# Self-Test: Antibody Replacements Against Antitermination Protein Q

Target, antitermination protein Q from Alteromonas: MKDVNQDTSETETLLNEWGKWARMGLGLNIGRGDSNNVYFINDDMALLIDRLVAELKRDRPLLASIVVMYYRSDYNYPMLANALKIGETKARSLHKSAICWIDGALVGFTLEVNIA
Starting design, an antibody Fv with a heavy chain (HC) and a light chain (LC): VH: EVKLVESGGGLGQPGGSLRLSCATSGFRFYKLPMNWARQPPGKALEWLGFINSQLNSDTTEYSASVKGRFTISRDNSQGILYLQMNTLRAEDSATYYCARLSSGALDYWGQGTSVTVSS VL: DVLMTQTPLSLPVSLGDQASISCRFSQSLLGSDNKNNFEWYLQKSGQSPKLLIYKISKRASGVPDRFSGSGSGTDFTLKISRVEAEDLGVYYCFQAVYLPLTFGGGTKLEIK

In silico complex, binder last:
Amino acid sequence: MKDVNQDTSETETLLNEWGKWARMGLGLNIGRGDSNNVYFINDDMALLIDRLVAELKRDRPLLASIVVMYYRSDYNYPMLANALKIGETKARSLHKSAICWIDGALVGFTLEVNIA
Amino acid sequence: EVKLVESGGGLGQPGGSLRLSCATSGFRFYKLPMNWARQPPGKALEWLGFINSQLNSDTTEYSASVKGRFTISRDNSQGILYLQMNTLRAEDSATYYCARLSSGALDYWGQGTSVTVSS
Amino acid sequence: DVLMTQTPLSLPVSLGDQASISCRFSQSLLGSDNKNNFEWYLQKSGQSPKLLIYKISKRASGVPDRFSGSGSGTDFTLKISRVEAEDLGVYYCFQAVYLPLTFGGGTKLEIK
């Protein structure tokens, strides 16, 4: 079994939280009077993901579109396939590639912080 | 093969302190929030607090029952979660569990460590 | 104050019976993008809790299809279509939408 695999499930969890953060807008959730909404992402991390997605868009715009549509706009694979004019199998593959790219960027950031 | 193992339980005295540890393996600890919960003998589970991931600056939230007395912290390089329990009270006697928090679910739990605070 | 009310507290059954456990949260979860962060856990005697159902209705890995979860807003239900001996124990609901995160009071599923 995969004791040391490069499982991206943790990064996908973070991307789900980023999507929720983005849909609620900056600052609005803190201003709700009776709301104690739980967020598992802070503003600094969410803005970092925004920056990573913008970087991804410059080199691989299809992957960036998939990240935004899947996590911010809550698309499923049939919706991605239809909107992007690709097959569902291709959409799943591109989605995995996008998660891996983000995961790699976050690992690099973590290593620089820990070493420095 | 995610594993969580609590330790550090035992007998405490009122007003005293104990520190619980939760050793983790099988996942990238620094990327996920972690939780503490407890269960007094014969009673229901009680949520105590969580600590956010290193990527979210290790921010913490606590239940009212322990806020100001207990502190959650984490060693992200060694994958160890901590619960510092200060100003112990008899009602803190319970089995203490750590659990991994993933998308709002406590998907893996340790086997628990028992704390008894003598009155 | 937030409150999760879980009923019944004790549910005696015969093997093969259907079982239904309910939780009501004092505040509607529909006001949050995290509205689906609602789970069910089973704690068997002498063991730690284990995740059964997450996101209201999704079964965790290895959980048989006789378990089903449903609900929204304030009212949530766990159903077991045909109780087996391995299902006995204490069931807890849990919400991770609003602070404080909240367990229900538990339902002990036990033999008549």
């Amino acid at each position: 079994m995969k004791d040391v695999n490069q499982d991206t499930s943790e990064t996908e969890t973070l991307l789900n939280e980023w999507g929720k953060w983005a849909r609620m807008g900056l600052g609005l959730n803190i201003g709700r009077g009776d709301s104690n909404n739980v967020y598992f992402i802070n503003d600094d991390m969410a803005l970092l993901i925004d920056r990573l997605v913008a970087e991804l868009k410059r080199d691989r715009p299809l992957l960036a579109s998939i990240v935004v549509m899947y996590y911010r706009s809550d698309y499923n694979y049939p919706m991605l396939a239809n909107a992007l004019k690709i097959g569902e199998t291709k959409a799943r593959s591109l989605h995995k590639s996008a998660i891996c790219w983000i995961d790699g960027a976050l690992v690099g950031f973590t290593l620089e912080v820990n070493i420095a | 093969e995610v594993k969580l193992v609590e330790s550090g339980g035992g007998l405490g005295q009122p007003g005293g302190s104990l520190r619980l540890s939760c050793a983790t393996s099988g996942f990238r600890f620094y990327k996920l929030p972690m939780n503490w919960a407890r269960q007094p003998p014969g009673k229901a589970l009680e949520w105590l607090g969580f600590i956010n991931s290193q990527l979210n600056s290790d921010t913490t939230e606590y239940s009212a029952s322990v806020k100001g007395r207990f502190t959650i912290s984490r060693d992200n390089s060694q994958g160890i979660l901590y619960l510092q329990m200060n100003t112990l009270r008899a009602e803190d006697s319970a089995t203490y569990y750590c659990a991994r928090l993933s998308s709002g679910a406590l998907d893996y739990w340790g086997q628990g460590t028992s704390v008894t605070v003598s009155s | 104050d937030v409150l999760m009310t879980q009923t019944p507290l004790s549910l005696p059954v015969s093997l093969g019976d259907q079982a239904s456990i309910s939780c009501r949260f004092s505040q509607s979860l529909l006001g949050s993008d995290n509205k689906n962060n609602f789970e069910w856990y089973l704690q068997k005697s002498g063991q730690s809790p284990k995740l059964l159902i997450y996101k209201i209705s999704k079964r965790a890995s290895g959980v048989p299809d006789r378990f089903s979860g449903s609900g929204s807003g304030t009212d949530f239900t766990l159903k077991i279509s045909r109780v087996e001996a391995e299902d006995l124990g204490v069931y807890y609901c849990f919400q991770a939408v609003y602070l404080p995160l909240t367990f229900g009071g538990g339902t002990k599923l036990e033999i008549k």

Every structure and every change in binding described here is computed by a model, not measured in an experiment.

## Trial 1

Q: The baseline is the best design so far, which here is the starting design. Residues are numbered sequentially along each chain. Four replacements go in together: HC F27N in CDR-H1, HC Q54Y in CDR-H2, HC G104V in CDR-H3 and LC Y98S in CDR-L3. F27 only grazes target E10, G104 only grazes target F40, and Q54 has no steady contact. Y98 packs against target N36 and N37. How does the set fare?

A: Predicted binding is reduced, and the baseline stays. The model does not settle on a clear placement for the changed design, so no new contacts can be read. Swapping a broad aromatic ring for small, polar S98 may contribute, but the four replacements cannot be separated.

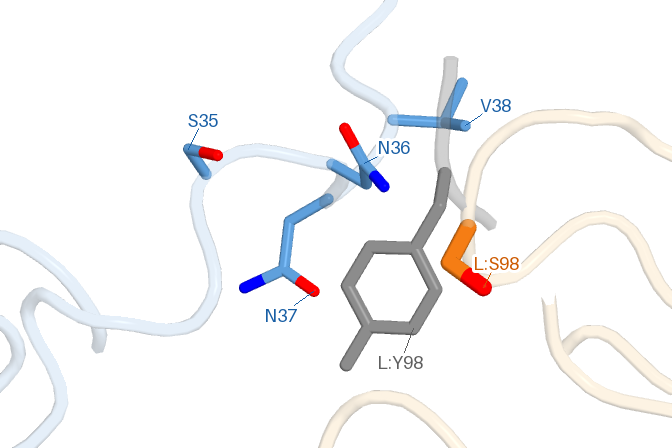
Close-up of LC Y98S, with the old side chain in gray, the new one in orange and target residues S35, N36, N37 and V38 in blue. Each close-up shows one of several predicted models, with close polar atoms joined by dashes; some don't hold up in repeat predictions, and the text doesn't count them.

## Trial 2

Q: HC N56S changes one residue in CDR-H2. N56 uses its side chain to hydrogen-bond to the backbone of target F40 and N42, and it packs against I41 and N42. What does a shorter polar side chain do here?

A: This replacement is predicted to be advantageous, by a plain margin, and S56 joins the baseline. S56 still packs against target I41 and N42, and it bonds to N42 through both its own backbone and its side chain. The contact with F40 is gone, while nearby HC N52 gains a bond to the backbone of Y39. Probably serine is small enough to sit close to this loop and still polar enough to bond with it.

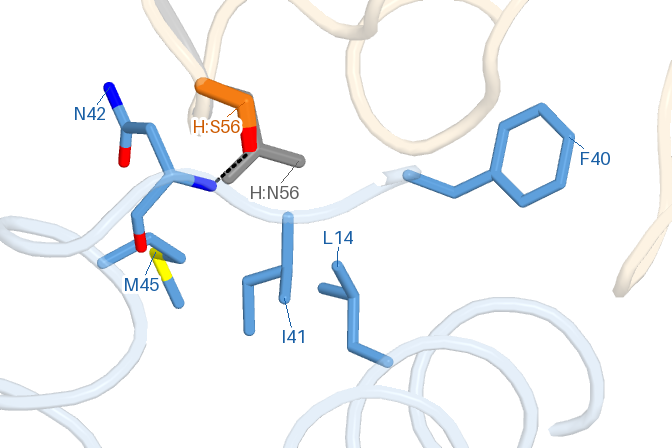
Close-up of HC N56S with target residues L14, F40, I41, N42 and M45.

## Trial 3

Q: HC R28K (CDR-H1), HC S56P and HC S57T (both CDR-H2) and HC G104E (CDR-H3) are combined. R28 forms salt bridges with target E10 and D103 and hydrogen-bonds to the backbone of D7. S56 packs and bonds at I41 and N42, S57 bonds to N42, and G104 grazes F40. Does the set help?

A: The modelled interface deteriorates, and the baseline is kept. The whole pose shifts. K28 keeps the salt bridge with target D103 but loses the one with E10, and P56 makes only slight contact with D44. T57 still reaches N42 through its backbone, while E104 pairs with K20 but lies near like-charged E17. Proline has no polar side chain to replace serine's bond, which may be part of the cost.

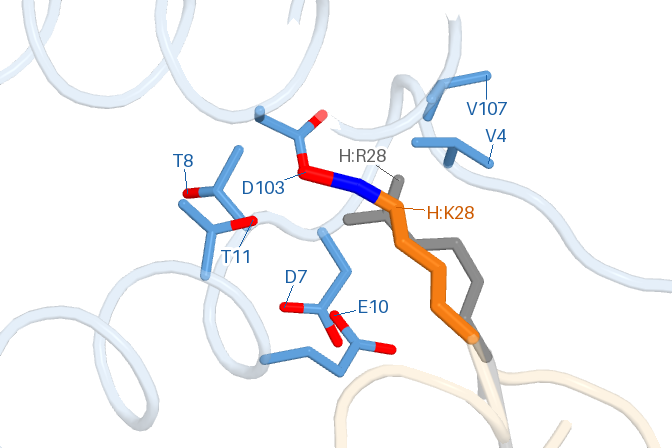
Close-up of HC R28K with target residues V4, D7, T8, E10, T11, D103 and V107.

## Trial 4

Q: HC N52S and HC L55I (CDR-H2) are joined by HC S102F and HC G104V (CDR-H3). N52 bonds to the backbone of target Y39 and packs against F40, L55 packs against M45, S102 bonds to T13, and G104 grazes F40. What is the expected result?

A: The set is predicted to destabilize the complex by a large margin, so nothing is carried forward. The model again offers no dependable placement, and the contacts cannot explain the drop. One possible factor is that S52 is shorter than N52 and may reach the loop less well.

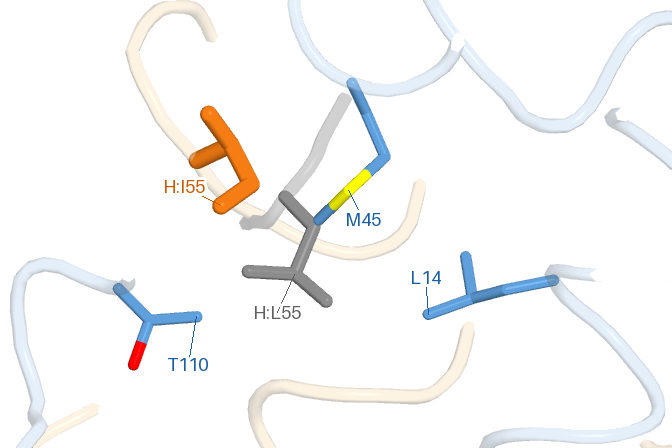
Close-up of HC L55I with target residues L14, M45 and T110.

## Trial 5

Q: HC K31M in CDR-H1 is paired with LC D33E in CDR-L1. K31 packs against target E10, bonds to T11 and forms a salt bridge with D103. D33 lies at the edge of K20, R23 and M24, with only slight contact. Is losing the lysine's charge harmful?

A: On the contrary, predicted binding is improved by a large margin, and both replacements enter the baseline. M31 packs against target E10 and T11 without the salt bridge. E33 now packs against K20, R23 and M24 and forms a salt bridge with R23. The longer acidic side chain probably suits this basic patch better, though the pair shares the credit.

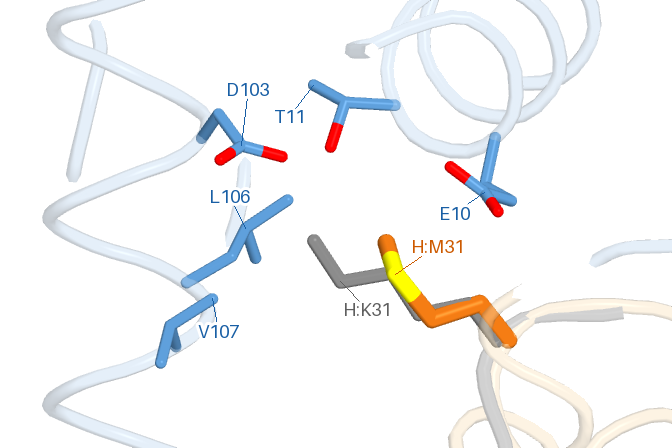
Close-up of HC K31M with target residues E10, T11, D103, L106 and V107.

## Trial 6

Q: LC Y98F is tested alone in CDR-L3. Y98 packs against target N36 and N37. Does its hydroxyl group matter?

A: Predicted binding is unchanged, and the baseline keeps Y98. F98 packs against the same two target residues. The aromatic ring, which both side chains share, probably supplies most of what this position offers.

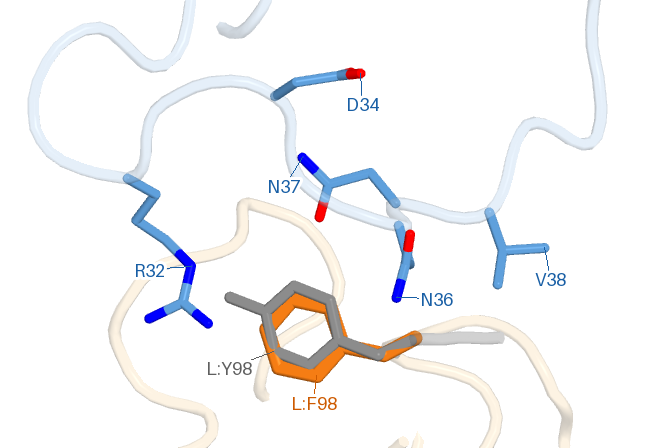
Close-up of LC Y98F with target residues R32, D34, N36, N37 and V38.

## Trial 7

Q: HC G104W is also tested alone. G104, in CDR-H3, barely meets target F40. Can a large aromatic side chain do more there?

A: It is predicted to be strongly damaging, and G104 remains in the baseline. This happens even though W104 packs against target F40 and bonds to E17. Elsewhere, HC M31 loses its packing on T11, and HC S56 trades its contacts with N42 for a bond to the backbone of F40. The added contacts do not explain the drop, but the side chain's bulk may disturb its surroundings.

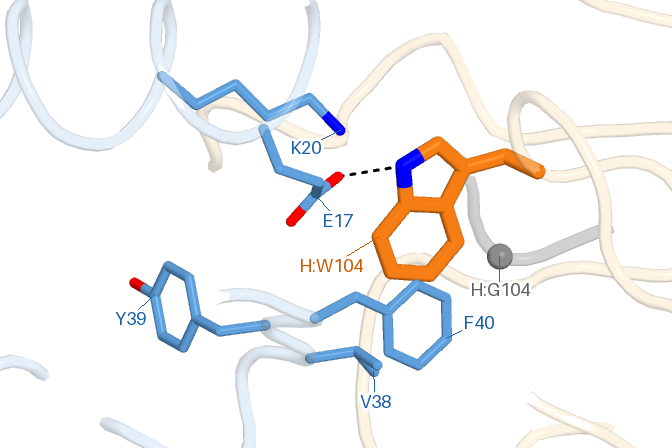
Close-up of HC G104W with target residues E17, K20, V38, Y39 and F40.

## Trial 8

Q: HC S56N (CDR-H2), HC S102F and HC S103D (CDR-H3) and LC Y98F (CDR-L3) arrive together. S56 bonds to and packs against target N42, S102 bonds to T13, S103 bonds to E17, and Y98 packs against N36 and N37. What does the combination do?

A: The modelled interface improves plainly, and all four replacements are carried forward. N56 bonds to the backbone of target F40 and N42 and packs against I41, N42 and M45. F102 packs against S9 and T13, and F98 keeps its old contacts. D103 sits near like-charged E17, an unfavorable feature that the rest appears to outweigh. Larger side chains at 56 and 102 may add useful surface, but the gain belongs to the set, since N56S was favored when tested alone.

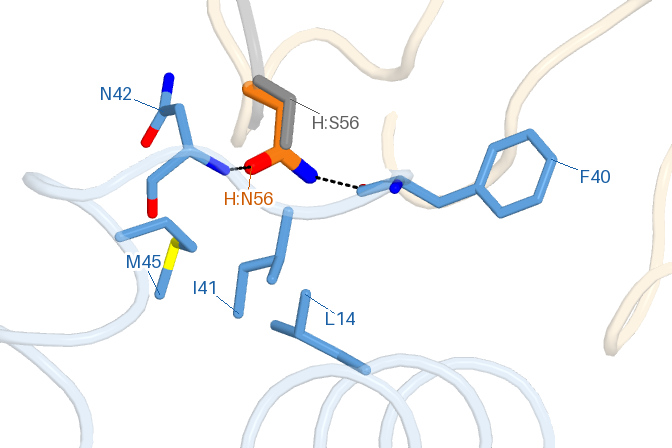
Close-up of HC S56N with target residues L14, F40, I41, N42 and M45.

## Trial 9

Q: HC M31S (CDR-H1), HC L101I (CDR-H3), LC E33D and LC N34G (both CDR-L1) are tried at once. M31 packs against target E10 and T11, and L101 against F40. E33 packs against K20 and M24 and pairs with R23, while N34 bonds to K20 and to the backbone of V38. Which way does the prediction go?

A: Predicted binding is reduced, and the baseline stands. S31 touches only target E10, I101 still packs against F40, and D33 keeps the R23 salt bridge but loses its packing. G34 has no steady contact. Glycine has no side chain to replace the asparagine's bonds, a likely part of the loss, though the trial does not isolate it.

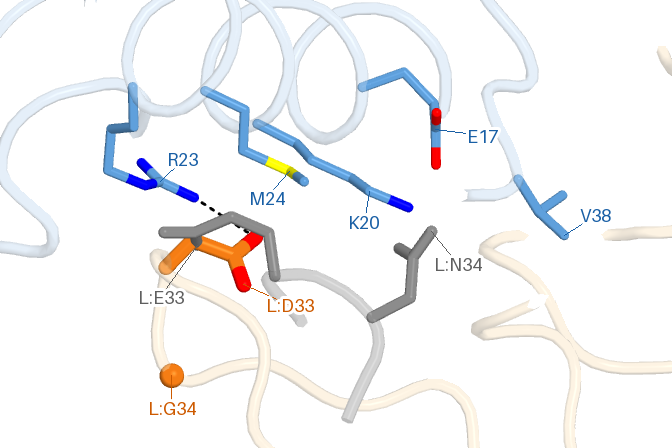
Close-up of LC E33D and LC N34G with target residues E17, K20, R23, M24 and V38.

## Trial 10

Q: HC N52W in CDR-H2 is combined with HC F102I in CDR-H3. N52 bonds to the backbone of target F40, and F102 packs against S9 and T13. Is more hydrophobic surface at 52 useful?

A: The pair is predicted to be damaging, by a large margin, and is dropped. W52 packs against target V38, F40, I41 and N42 and bonds to the backbone of Y39, yet HC N56 loses its bond to the backbone of F40 and HC Q54 its bond to N114. I102 keeps only T13. Tryptophan may be too bulky for a spot where asparagine fits among its neighbors.

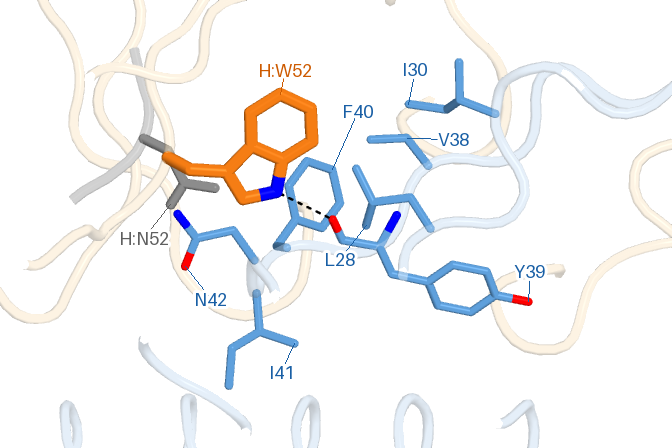
Close-up of HC N52W with target residues L28, I30, V38, Y39, F40, I41 and N42.

## Trial 11

Q: HC F27Y in CDR-H1 and LC F98Y in CDR-L3 each add a hydroxyl group. F27 grazes target E10, and F98 packs against N36 and N37. Do the additions matter?

A: The pair is predicted to be tolerated, with no real change, so the baseline is kept. Both new residues hold the old contacts, and LC Q27 gains a bond to target N36. This fits the idea that position 98 depends mainly on its ring.

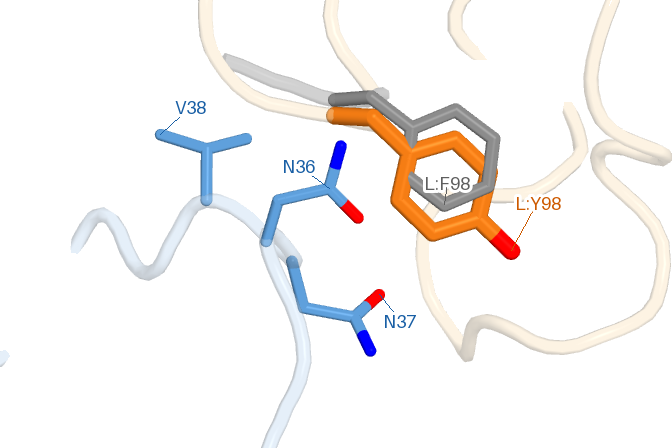
Close-up of LC F98Y with target residues N36, N37 and V38.

## Trial 12

Q: HC G104P is a single replacement in CDR-H3. G104 now has no steady contact with the target. What does the rigid residue bring?

A: Predicted binding is essentially unchanged, and G104 stays. P104 packs against target F40, and HC D103 now touches T13 and bonds to N16, but HC L101 loses its packing on F40. The gains and the loss may cancel out.

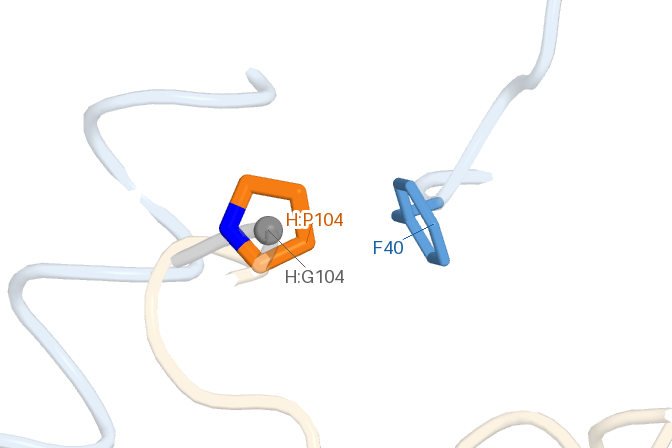
Close-up of HC G104P with target residue F40.

## Trial 13

Q: HC F50I and HC L55I (CDR-H2) are combined with LC V97A and LC L99F (CDR-L3). F50 packs against target V38 and F40, and L55 against M45. V97 and L99 form backbone-to-backbone bonds with V38 and N36, and L99 also packs against V38. Can these hydrophobic residues be exchanged?

A: Together they are predicted to destabilize the complex, and the baseline holds. Both light-chain backbone bonds survive, and I55 touches target L14 as well as M45. I50, however, no longer packs against V38. Its smaller side chain probably covers less of the target than phenylalanine does, although four changes share the result.

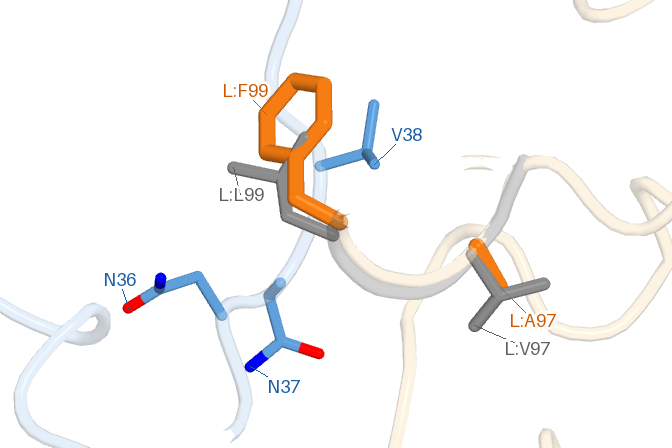
Close-up of LC L99F and LC V97A with target residues N36, N37 and V38.

## Trial 14

Q: HC P33L (CDR-H1) and HC N52R (CDR-H2) change two residues near target F40. P33 barely meets F40, and N52 bonds to its backbone. Does greater reach pay off?

A: The modelled interface deteriorates, and neither replacement is kept. L33 does pack against target F40, but R52 bonds to the backbone of Y39 instead, and HC N56 loses its bond to the backbone of F40. The larger, charged arginine may fit poorly here, though the pair is not separated.

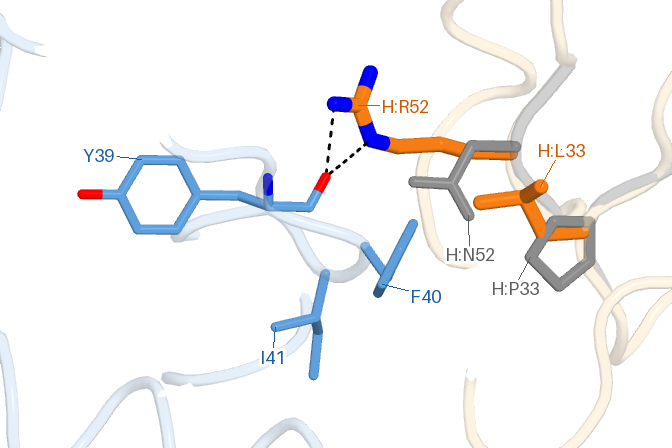
Close-up of HC N52R and HC P33L with target residues Y39, F40 and I41.

## Trial 15

Q: HC F50W in CDR-H2 is paired with LC F98I in CDR-L3. F50 packs against target V38 and F40, and F98 against N36 and N37. What follows when one ring grows and the other disappears?

A: Predicted binding is about the same, so the baseline is unaltered. W50 packs only against target F40 and I98 only against N36, while LC N34 gains packing on F40. Both new side chains are still large and hydrophobic, which may be why the pair is tolerated, but one effect could also hide another.

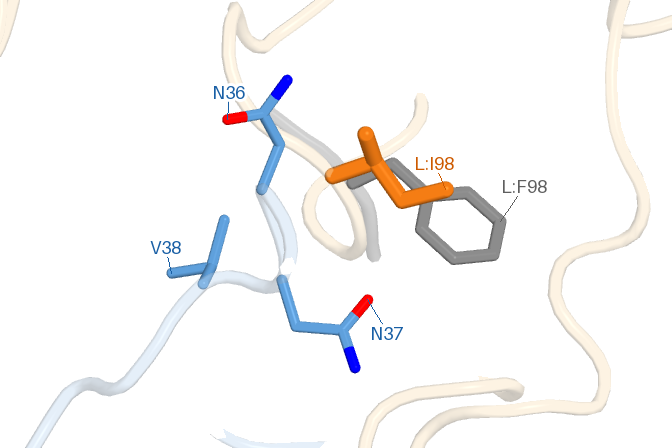
Close-up of LC F98I with target residues N36, N37 and V38.

## Trial 16

Q: HC M31K (CDR-H1) comes with LC F98Y (CDR-L3). M31 packs against target E10 and T11, and F98 against N36 and N37. Is the lysine welcome in the present baseline?

A: The pair is predicted to be damaging, by a plain margin, and M31 stays. K31 regains its bond to target T11 and its salt bridge with D103, and Y98 packs as F98 did. Since F98Y was tolerated in trial 11, the lysine is the likelier cause. Stripping water from its charge may cost more than the salt bridge returns.

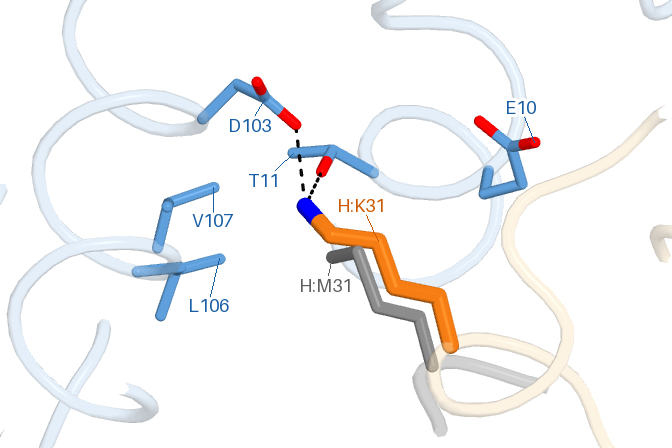
Close-up of HC M31K with target residues E10, T11, D103, L106 and V107.

## The Best Design

The overall best is the baseline set in trial 8, which is predicted to bind far better than the starting design. It differs from the start by HC K31M, S102F and S103D and LC D33E and Y98F, while HC position 56 is back to asparagine.

Final design: VH: EVKLVESGGGLGQPGGSLRLSCATSGFRFYMLPMNWARQPPGKALEWLGFINSQLNSDTTEYSASVKGRFTISRDNSQGILYLQMNTLRAEDSATYYCARLFDGALDYWGQGTSVTVSS VL: DVLMTQTPLSLPVSLGDQASISCRFSQSLLGSENKNNFEWYLQKSGQSPKLLIYKISKRASGVPDRFSGSGSGTDFTLKISRVEAEDLGVYYCFQAVFLPLTFGGGTKLEIK

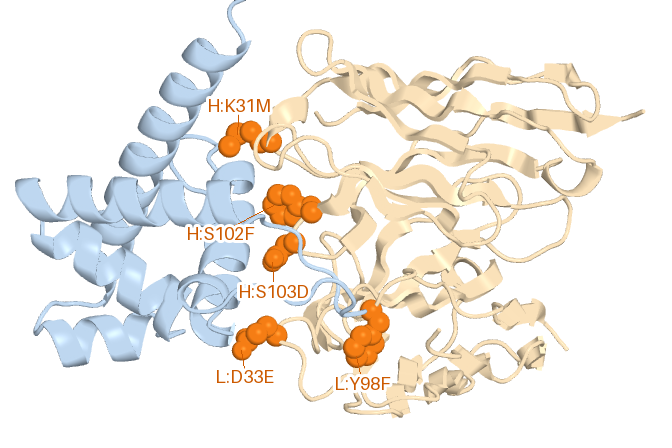
The whole final complex, with the target in pale blue, the binder in pale orange and the side chains that differ from the start as orange spheres.

## What This Target Wants from a Binder

At the target's E10, T11 and D103, the predictions favor a basic residue at HC 28 beside an uncharged, hydrophobic one at HC 31. Methionine at 31 does well, while serine and lysine appear only in sets that lose ground.

The target loop from N36 to N42 carries much of the interface. It favors a large hydrophobic side chain at HC 50 and LC 98, where aromatic rings serve well, and a compact polar one at HC 52 and 56. Serine and asparagine at 56 each appear in an improved design, but proline does not. At 52, serine, tryptophan and arginine all come in losing sets, so keeping asparagine is the cautious choice.

Near the target's K20 and R23, the predictions favor glutamate at LC 33 and asparagine at LC 34, though neither was tested alone. At HC 104, glycine or proline is acceptable and tryptophan is best avoided. The wider lesson is that an added contact, even a salt bridge, does not guarantee stronger predicted binding.